Designing an antibody Fv against a Nitrosomonas prophage regulatory protein

Target sequence: MQEISFKKKPAVLEQTSFSHANLYLRIRKGKFPHPVKIGSSSVWIDSEVNTVCRAMAAGYTDDQLKELVAKLEADRKNVVQ

Starting Fv: VH: QVQLVQSGAEVKKPGSSVKVSCKASGGSINNIAISWVRQAPGQGLEWMGWIIPILRLKNYAQKFQGRVIITADESSNTAYMELNSLKSEDTAVYYCAKSAIIAPPPGELEVETDFDIWGQGTMVTVSS VL: DIVLTQTPLSLPVSLGDQASISCRSSQSLLDDDGDTWLHWYLQKPGQSPKLLIYKVSNRASGVPDRFSGSGSGTDFTLKISRVEAEDLGVYFCSQGYDPDNITFGAGTKLELK

Computed backbone of the complex, before any changes:
């Protein structure tokens, strides 16, 4: 199993160049992965952020991004296999 | 319902190490967070750290950083806590305890920080 | 570190009394999502701790409704409306606001007069 790395919100905002509001709007619309909440902290899985950033750079449409994000989030439960 | 069963009591000399096991049953260790909490005789509770196997995440309280190693073995459904360079003040009952991981819609993961199931405890005595 | 201060440290009661235990946090335990990460445990003599209340006021499974939790921000209270013999032991509050350093109060011993 590959090791999972995490990013906090400032690093996500820096990598994506999103504003706080845009990040959370994209999450609500299914175009960016939800964070994992651990106690009061929200963190993002690094590989998921990188995958979505690469997809945006490759010109994915909104529908393509939503499909990708849904798969990434579904795969969180299958990482043990 | 998840249950946690720990290895038996240990007597150790100062400077040695101890490794306590915590076997989960009734559910996969990958679906929970496992903390280690100790209690010296007549004293309160002290969190040592946790492992969240599905996230490959470990975190240790600063007091134990460099001395504690927390691991999980998915194939045996068992978590371990190893404490190195033992001192007499490390004499305590060591508990493993679980927190739930929930997935509220629409795809969030949330790791709870309340310990809803505890192991029976493992007495570790460090004496000359 | 988030310090939790419990008062009293010892609470002598008669069976049937109402009991009230205080936990004060050195900082707010309320997060940006509206969750407050304060929990309560009971440890009976010779036993592991058991969860009573999570996130201030939610009773864990199997916990009788004579236990209630309340509070906000930094000040929290556990109440037992009518103490029974099985309620005797040490009560701990705990904060899980900081996932890097979960901490506990020093405990309150509920004991017979």
């Amino acid at each position: 199993m590959q090791e999972i790395s995490f990013k906090k919100k400032p690093a996500v905002l820096e990598q994506t160049s999103f504003s706080h509001a845009n990040l959370y709007l994209r999450i609500r619309k299914g175009k960016f992965p939800h964070p994992v909440k651990i106690g009061s902290s929200s963190v993002w899985i690094d590989s998921e952020v990188n995958t979505v950033c690469r997809a945006m750079a490759a010109g994915y449409t909104d529908d393509q991004l939503k499909e990708l994000v849904a798969k990434l989030e579904a795969d969180r439960k299958n990482v043990v296999q | 319902q998840v249950q946690l069963v720990q290895s038996g009591a240990e007597v150790k000399k100062p400077g040695s190490s101890v490794k306590v096991s915590c076997k989960a049953s009734g559910g996969s260790i990958n679906n929970i967070a496992i903390s280690w909490v100790r209690q010296a005789p007549g004293q309160g509770l002290e969190w040592m750290g946790w492992i969240i196997p599905i996230l490959r995440l470990k975190n240790y309280a600063q007091k134990f950083q460099g001395r504690v190693i927390i691991t999980a073995d998915e194939s045996s459904n068992t978590a371990y806590m190893e404490l190195n360079s033992l001192k007499s003040e490390d004499t305590a009952v060591y508990y493993c305890a679980k927190s739930a991981i929930i997935a509220p819609p629409p795809g969030e993961l949330e790791v709870e920080t309340d310990f809803d199931i505890w192991g029976q405890g493992t007495m570790v005595t460090v004496s000359s | 570190d988030i310090v939790l201060t419990q008062t009293p440290l010892s609470l002598p009661v008669s069976l049937g009394d109402q009991a009230s235990i205080s936990c004060r946090s050195s900082q707010s335990l309320l997060d940006d999502d509206g969750d407050t990460w304060l929990h309560w445990y009971l440890q009976k003599p010779g036993q592991s701790p058991k969860l009573l209340i999570y996130k201030v006021s939610n009773r864990a499974s199997g916990v009788p409704d004579r236990f209630s939790g309340s509070g906000s921000g930094t000040d929290f209270t556990l109440k037992i409306s009518r103490v029974e013999a099985e309620d005797l032991g040490v009560y701990f509050c705990s904060q899980g606001y900081d996932p890097d350093n979960i901490t506990f109060g020093a405990g309150t011993k509920l004991e017979l007069k």

The site centers on a target strand, V36, K37 and I38, and the G39 and S40 that follow it. Around it lie the target's loop residues I4, F6, H34, V79 and V80, and its helical R76 and K77. Heavy CDR-H3 pairs with the strand through backbone hydrogen bonds, CDR-H2 covers neighboring hydrophobic side chains, and light CDR-L1 aspartates form salt bridges with target K37.

All structures here are models, and every statement about binding is a prediction drawn from them rather than a measurement. Numbering runs sequentially along each chain. Each candidate is built from, and compared with, the parent, meaning the best design so far.

The first candidate carries heavy I54M and K58T, and predicted affinity is about the same. Methionine keeps the isoleucine's contact with target V79 and also reaches V80, while heavy position 58 has no stable contact either way. The added reach brings no evident benefit, and the parent stays.

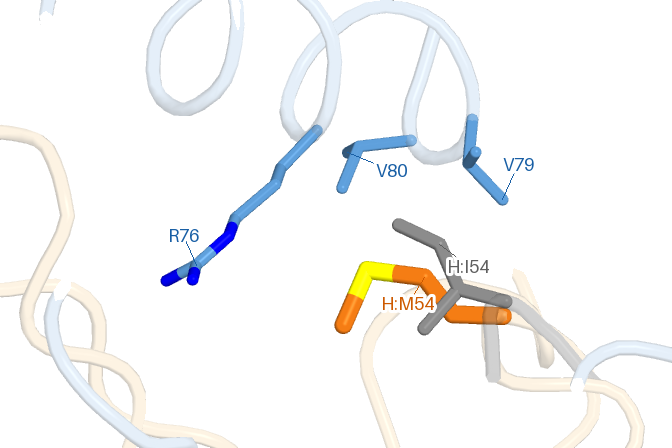
Heavy I54M near target R76, V79 and V80, with the old side chain gray, the new one orange and target residues blue. Only one of the repeated predictions is pictured each time, with dashes for its possible hydrogen bonds; only those that persist from model to model count as bonds in the text.

With heavy R56N and light D31T, predicted affinity is lower. In the parent, heavy R56 rests against target I4, and light D31 pairs with target K37 and touches S40. The candidate cannot be placed reliably, so shortening the arginine and removing the negative charge are only plausible causes.

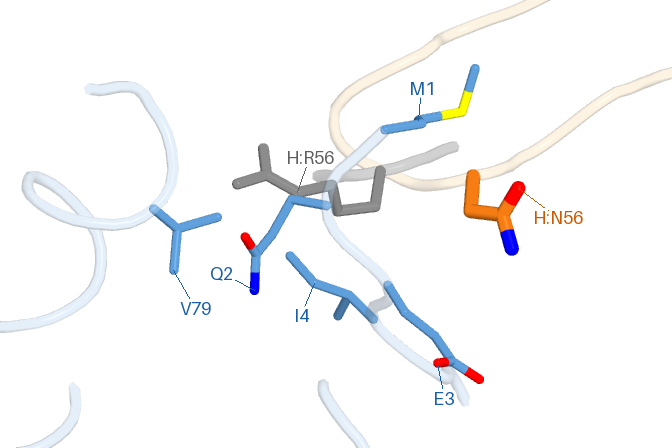
Heavy R56N with target M1 through I4 and V79.

Heavy L55V, E110P and V111W together give much lower predicted affinity. The original residues contact target F6 and V36, K37, and I38, respectively, and heavy V111 also bonds to the strand's backbone. No dependable model emerges. Proline may distort the pairing, or tryptophan may crowd it.

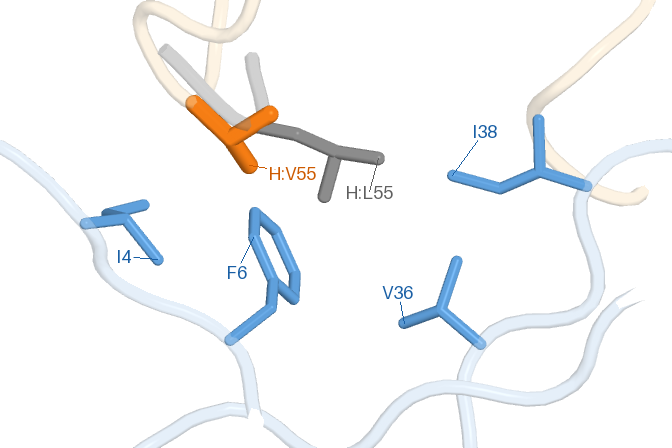
Heavy L55V, laid onto the parent's pose, with target I4, F6, V36 and I38.

Next come heavy P105G and D114N, for which predicted affinity is much higher. Neither CDR-H3 position holds a steady contact before or after, and heavy P106 and L109 even lose their packing against target H34 and R76, respectively. The contacts do not explain the gain, though a more flexible or less acidic loop might. This becomes the parent.

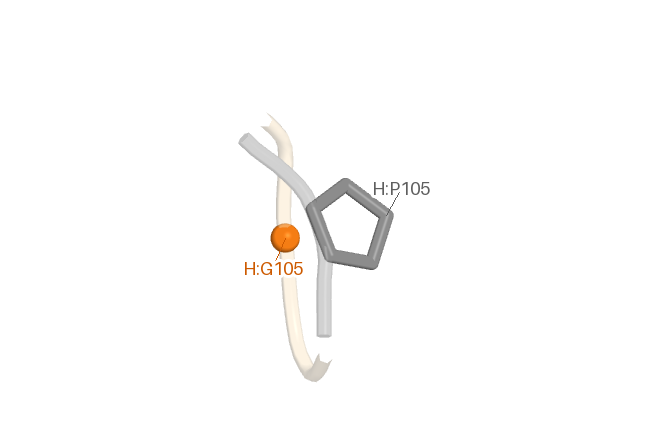
Heavy P105G, with no target residue close enough to draw.

Pairing heavy G107R with light P99S leaves predicted affinity lower. Where glycine only grazed the target helix, arginine lies against E73 and bonds to R76 through its backbone. Light S99 stays on target I38 and adds a hydrogen bond, and light D100 gains a salt bridge with target K8. These additions do not account for the decline, which may reflect altered loop shapes.

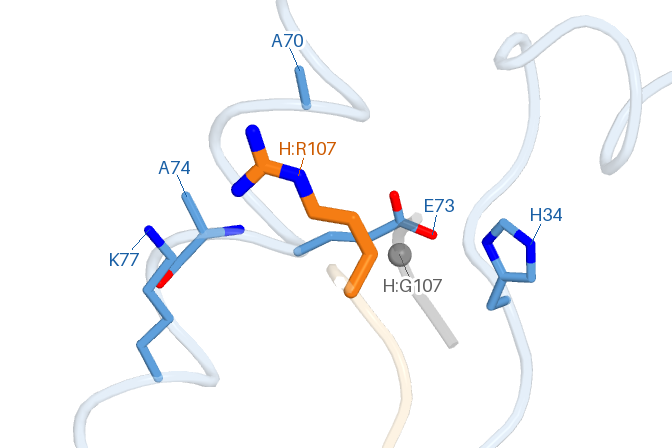
Heavy G107R with target H34, A70, E73, A74 and K77.

For heavy L109G with light D31R, predicted affinity is much lower. Glycine removes the side chain that covered target V36, and arginine puts a positive charge where aspartate paired with target K37. Either could be costly, but the modeled placement is too uncertain to show what happens.

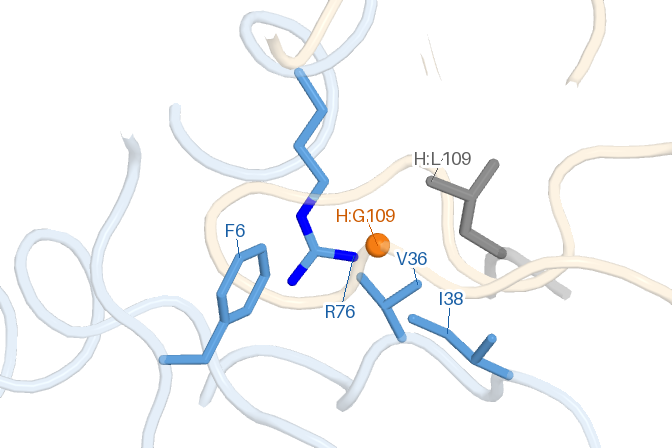
Heavy L109G, superimposed on the parent's pose, with target F6, V36, I38 and R76.

The next candidate combines heavy L55M, heavy P106H and light D35S, and its predicted affinity is lower. Heavy M55 keeps target F6 and V36 but loses I38, and heavy position 106 still only brushes target H34. Serine gives up the salt bridge to target K37, which also loses packing from heavy E110 and light W37, while heavy V111 loses its bond to target G39. New CDR-L3 contacts with target K8 and S41 apparently cannot compensate.

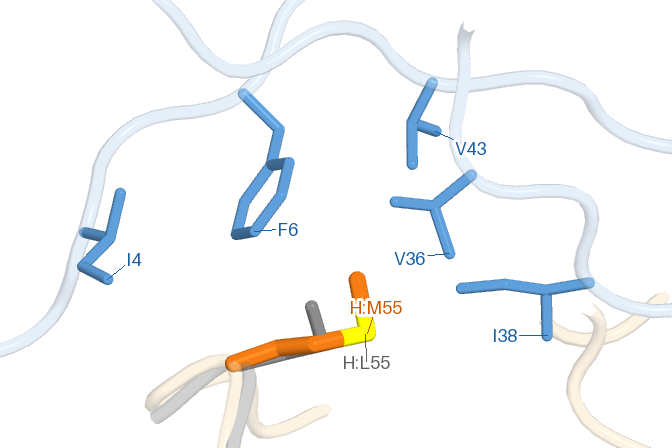
Heavy L55M with target I4, F6, V36, I38 and V43.

Heavy I54M appears again, now with heavy A103S, and predicted affinity is higher. Methionine gives up the isoleucine's contact with target V80, heavy L55 loses target F6, and heavy position 103 has no lasting contact before or after. The contacts leave the improvement unexplained. Both mutations pass into the new parent.

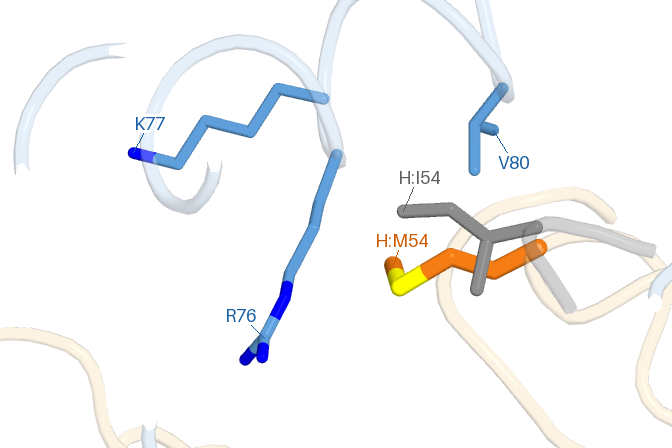
Heavy I54M with target R76, K77 and V80.

Predicted affinity for heavy P53V, heavy E112Q and light D100S is higher. The proline only grazed target M1, and none of the new residues touches the target consistently. Removing acidic groups outside the interface may help indirectly, although that is an inference. This candidate takes over as parent.

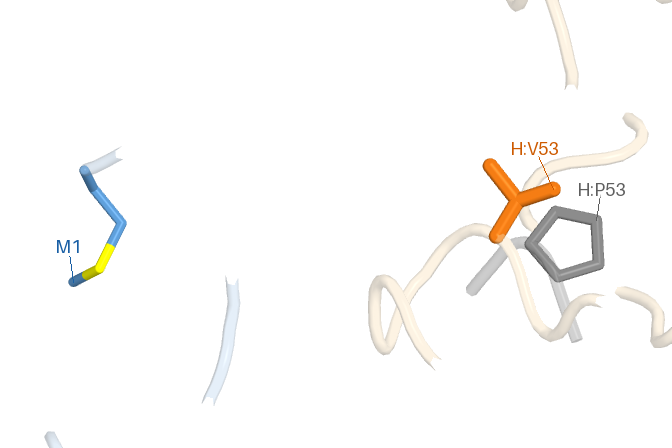
Heavy P53V beside target M1.

When heavy L109G is joined by heavy V111I, predicted affinity is much lower. Glycine retains the backbone bond to target K37 but loses all the leucine's packing against V36, R76 and K77. Isoleucine reaches target V36 yet drops the bond to G39. Strand pairing seems to need the right side chains around it.

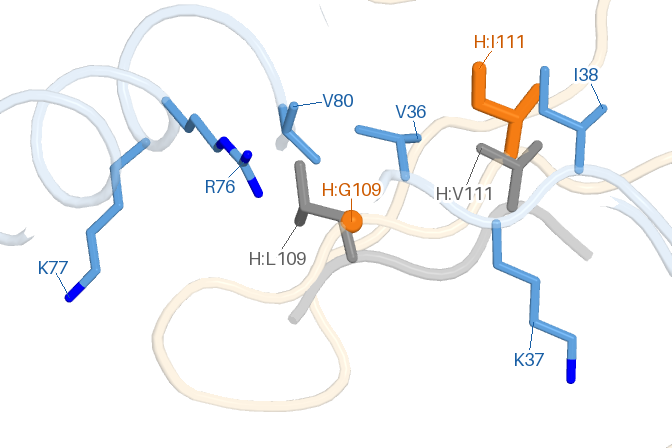
Heavy V111I and L109G with target V36, K37, I38, R76, K77 and V80.

Heavy L57I, light W37D and light G96H yield lower predicted affinity. Heavy I57 still meets target F6, and light H96 only skims target I38. At light framework position 37, aspartate hydrogen-bonds to target S40 but loses the tryptophan's packing against K37, and the salt bridges from light D31 and D35 disappear. The ring may help hold the lysine among its partners.

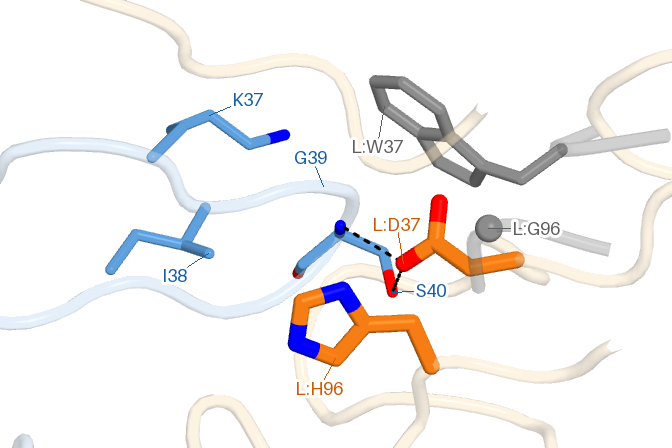
Light W37D and G96H with target K37, I38, G39 and S40.

With heavy R56Y, heavy G107H and light W37S, predicted affinity is much lower. Tyrosine keeps target I4 and adds V79, while histidine trades the backbone bond to target R76 for contact with H34. Serine hardly reaches target G39, where tryptophan covered K37 through S40. Losing that broad surface probably contributes.

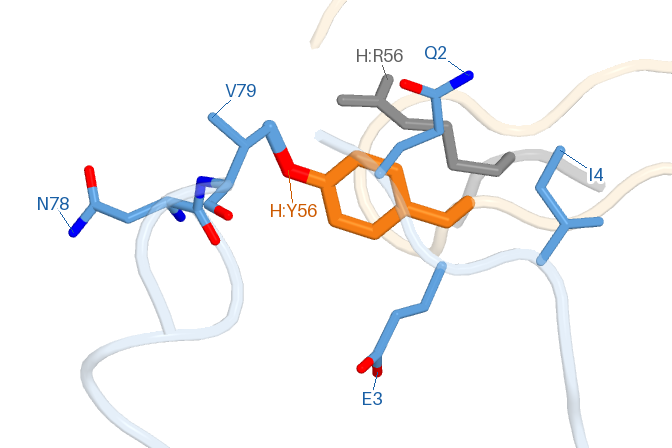
Heavy R56Y with target Q2, E3, I4, N78 and V79.

Another candidate brings heavy P106Y, L109M and T113L, and predicted affinity comes out lower. Heavy Y106 remains marginal at target H34, and heavy L113 gains packing against target I38 and G39. Methionine preserves the leucine's contacts except for target K77. Here added hydrophobic contact is not enough, and no single cause stands out.

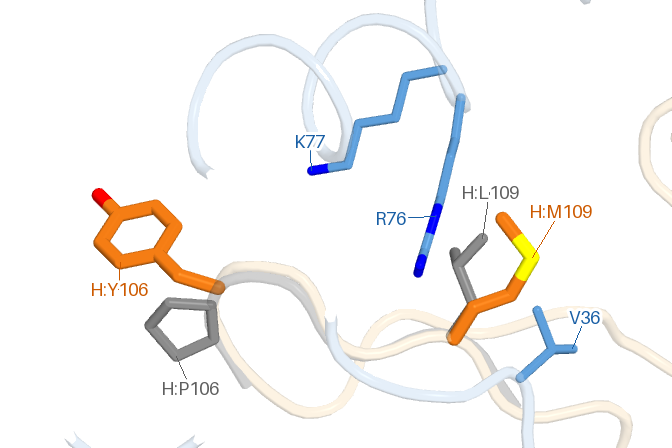
Heavy L109M and P106Y with target V36, R76 and K77.

Predicted affinity with heavy N30K, L57V and L109Y is lower. Heavy position 30 loses a faint contact with target V80, and valine still meets target F6. Tyrosine keeps the backbone bond and target R76 but loses V36 and K77, suggesting that a flat ring fits less well than leucine. Heavy E110 gains a salt bridge with target K37, without rescuing the candidate.

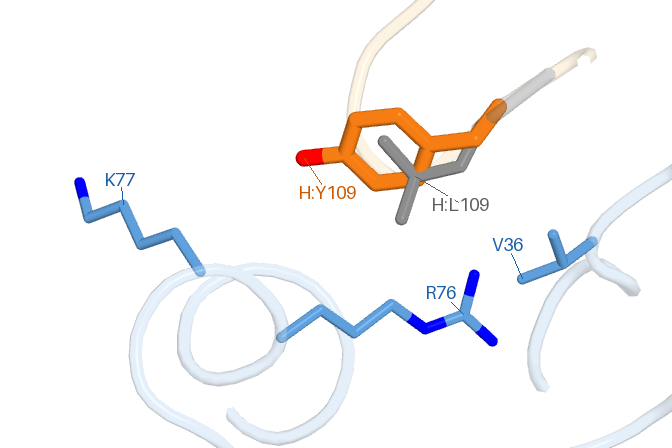
Heavy L109Y with target V36, R76 and K77.

Heavy G107N plus L109Q results in lower predicted affinity. Asparagine settles against target H34 and E73 but loses the backbone bond to R76. Glutamine holds target V36 and the strand pairing while losing R76 and K77. A polar amide may be a poor partner for the hydrocarbon stems of those basic residues.

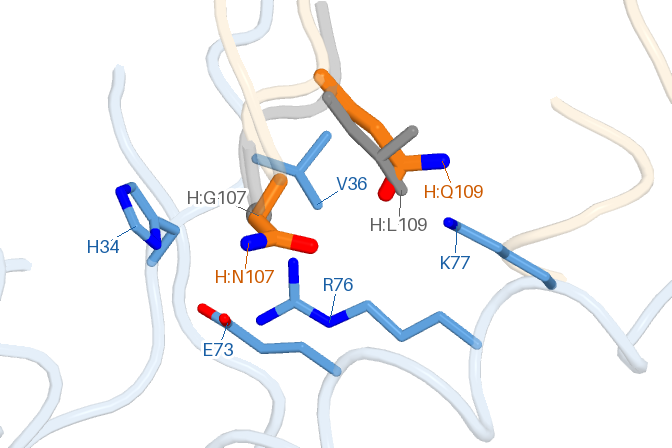
Heavy L109Q and G107N with target H34, V36, E73, R76 and K77.

Heavy V53P, a reversion, comes with heavy K58A, and predicted affinity is essentially unchanged. Neither position engages the target steadily in either design. Unless the mutations offset each other, the valine contributed little to the earlier gain. The parent is retained.

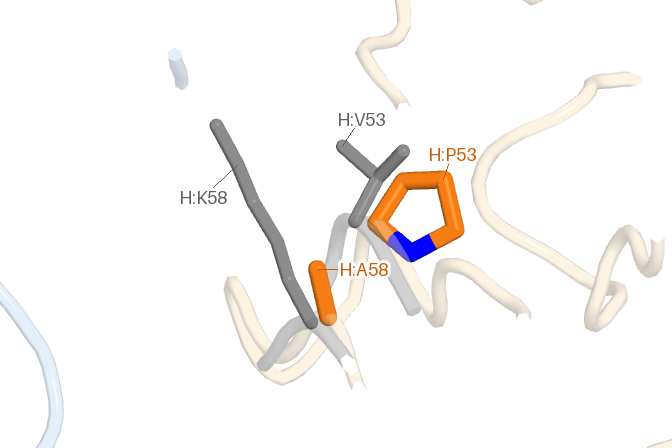
Heavy V53P and K58A, with no target residue near enough to draw.

For heavy G107S and light Y97Q, predicted affinity is much lower. Serine touches target H34 and hydrogen-bonds to E73, giving up the bond to R76. Glutamine stays against target S40 but loses the tyrosine's backbone-to-backbone bond there. Both loops may be displaced, and their effects cannot be separated.

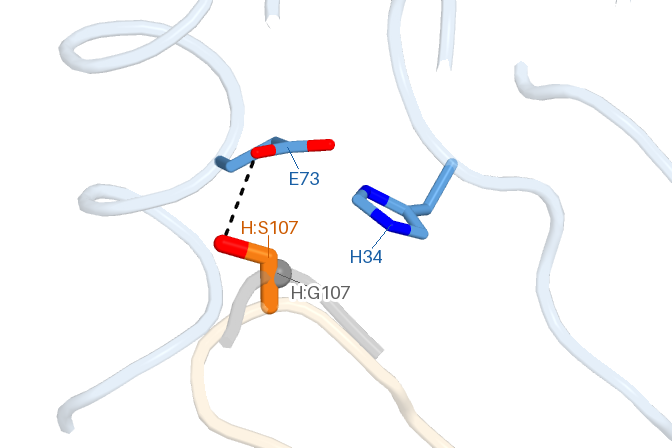
Heavy G107S with target H34 and E73.

The best design carries heavy P53V, I54M, A103S, P105G, E112Q and D114N, with light D100S. Its predicted affinity is much higher than the starting Fv's, and its interface is modeled with confidence. In this final model, heavy S103 hydrogen-bonds to target K77, the only steady contact from a mutated residue.

Final Fv: VH: QVQLVQSGAEVKKPGSSVKVSCKASGGSINNIAISWVRQAPGQGLEWMGWIIVMLRLKNYAQKFQGRVIITADESSNTAYMELNSLKSEDTAVYYCAKSAIISPGPGELEVQTNFDIWGQGTMVTVSS VL: DIVLTQTPLSLPVSLGDQASISCRSSQSLLDDDGDTWLHWYLQKPGQSPKLLIYKVSNRASGVPDRFSGSGSGTDFTLKISRVEAEDLGVYFCSQGYDPSNITFGAGTKLELK

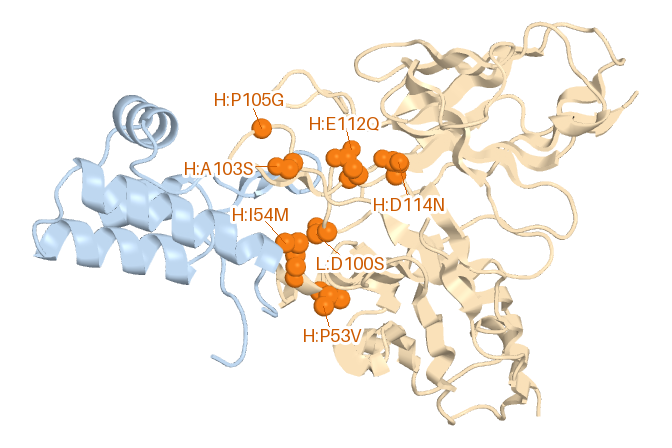
The final complex, with the target pale blue, the binder pale orange and side chains that differ from the start as orange spheres.

The predictions favor keeping the core of this interface and varying its surroundings, with the caution that mutations always came in groups. Target K37 is best served by acidic light D31, D33 and D35 alongside the broad ring of light W37, with tyrosine at light 97 against target S40. Heavy L109 and V111 pair with the strand and supply branched hydrophobic side chains, the leucine spanning target V36, R76 and K77. Heavy W50, L55 and L57 cover target I38, V36 and F6. Glycine is favored at heavy 107, perhaps for its backbone freedom, since every candidate replacing it ranks lower.

The models argue against removing the CDR-L1 charges, shrinking light W37, replacing heavy L109, or putting proline and bulk into the paired stretch of CDR-H3. Predicted gains come instead with changes at the margins, including the removal of acidic residues that have no steady target partner.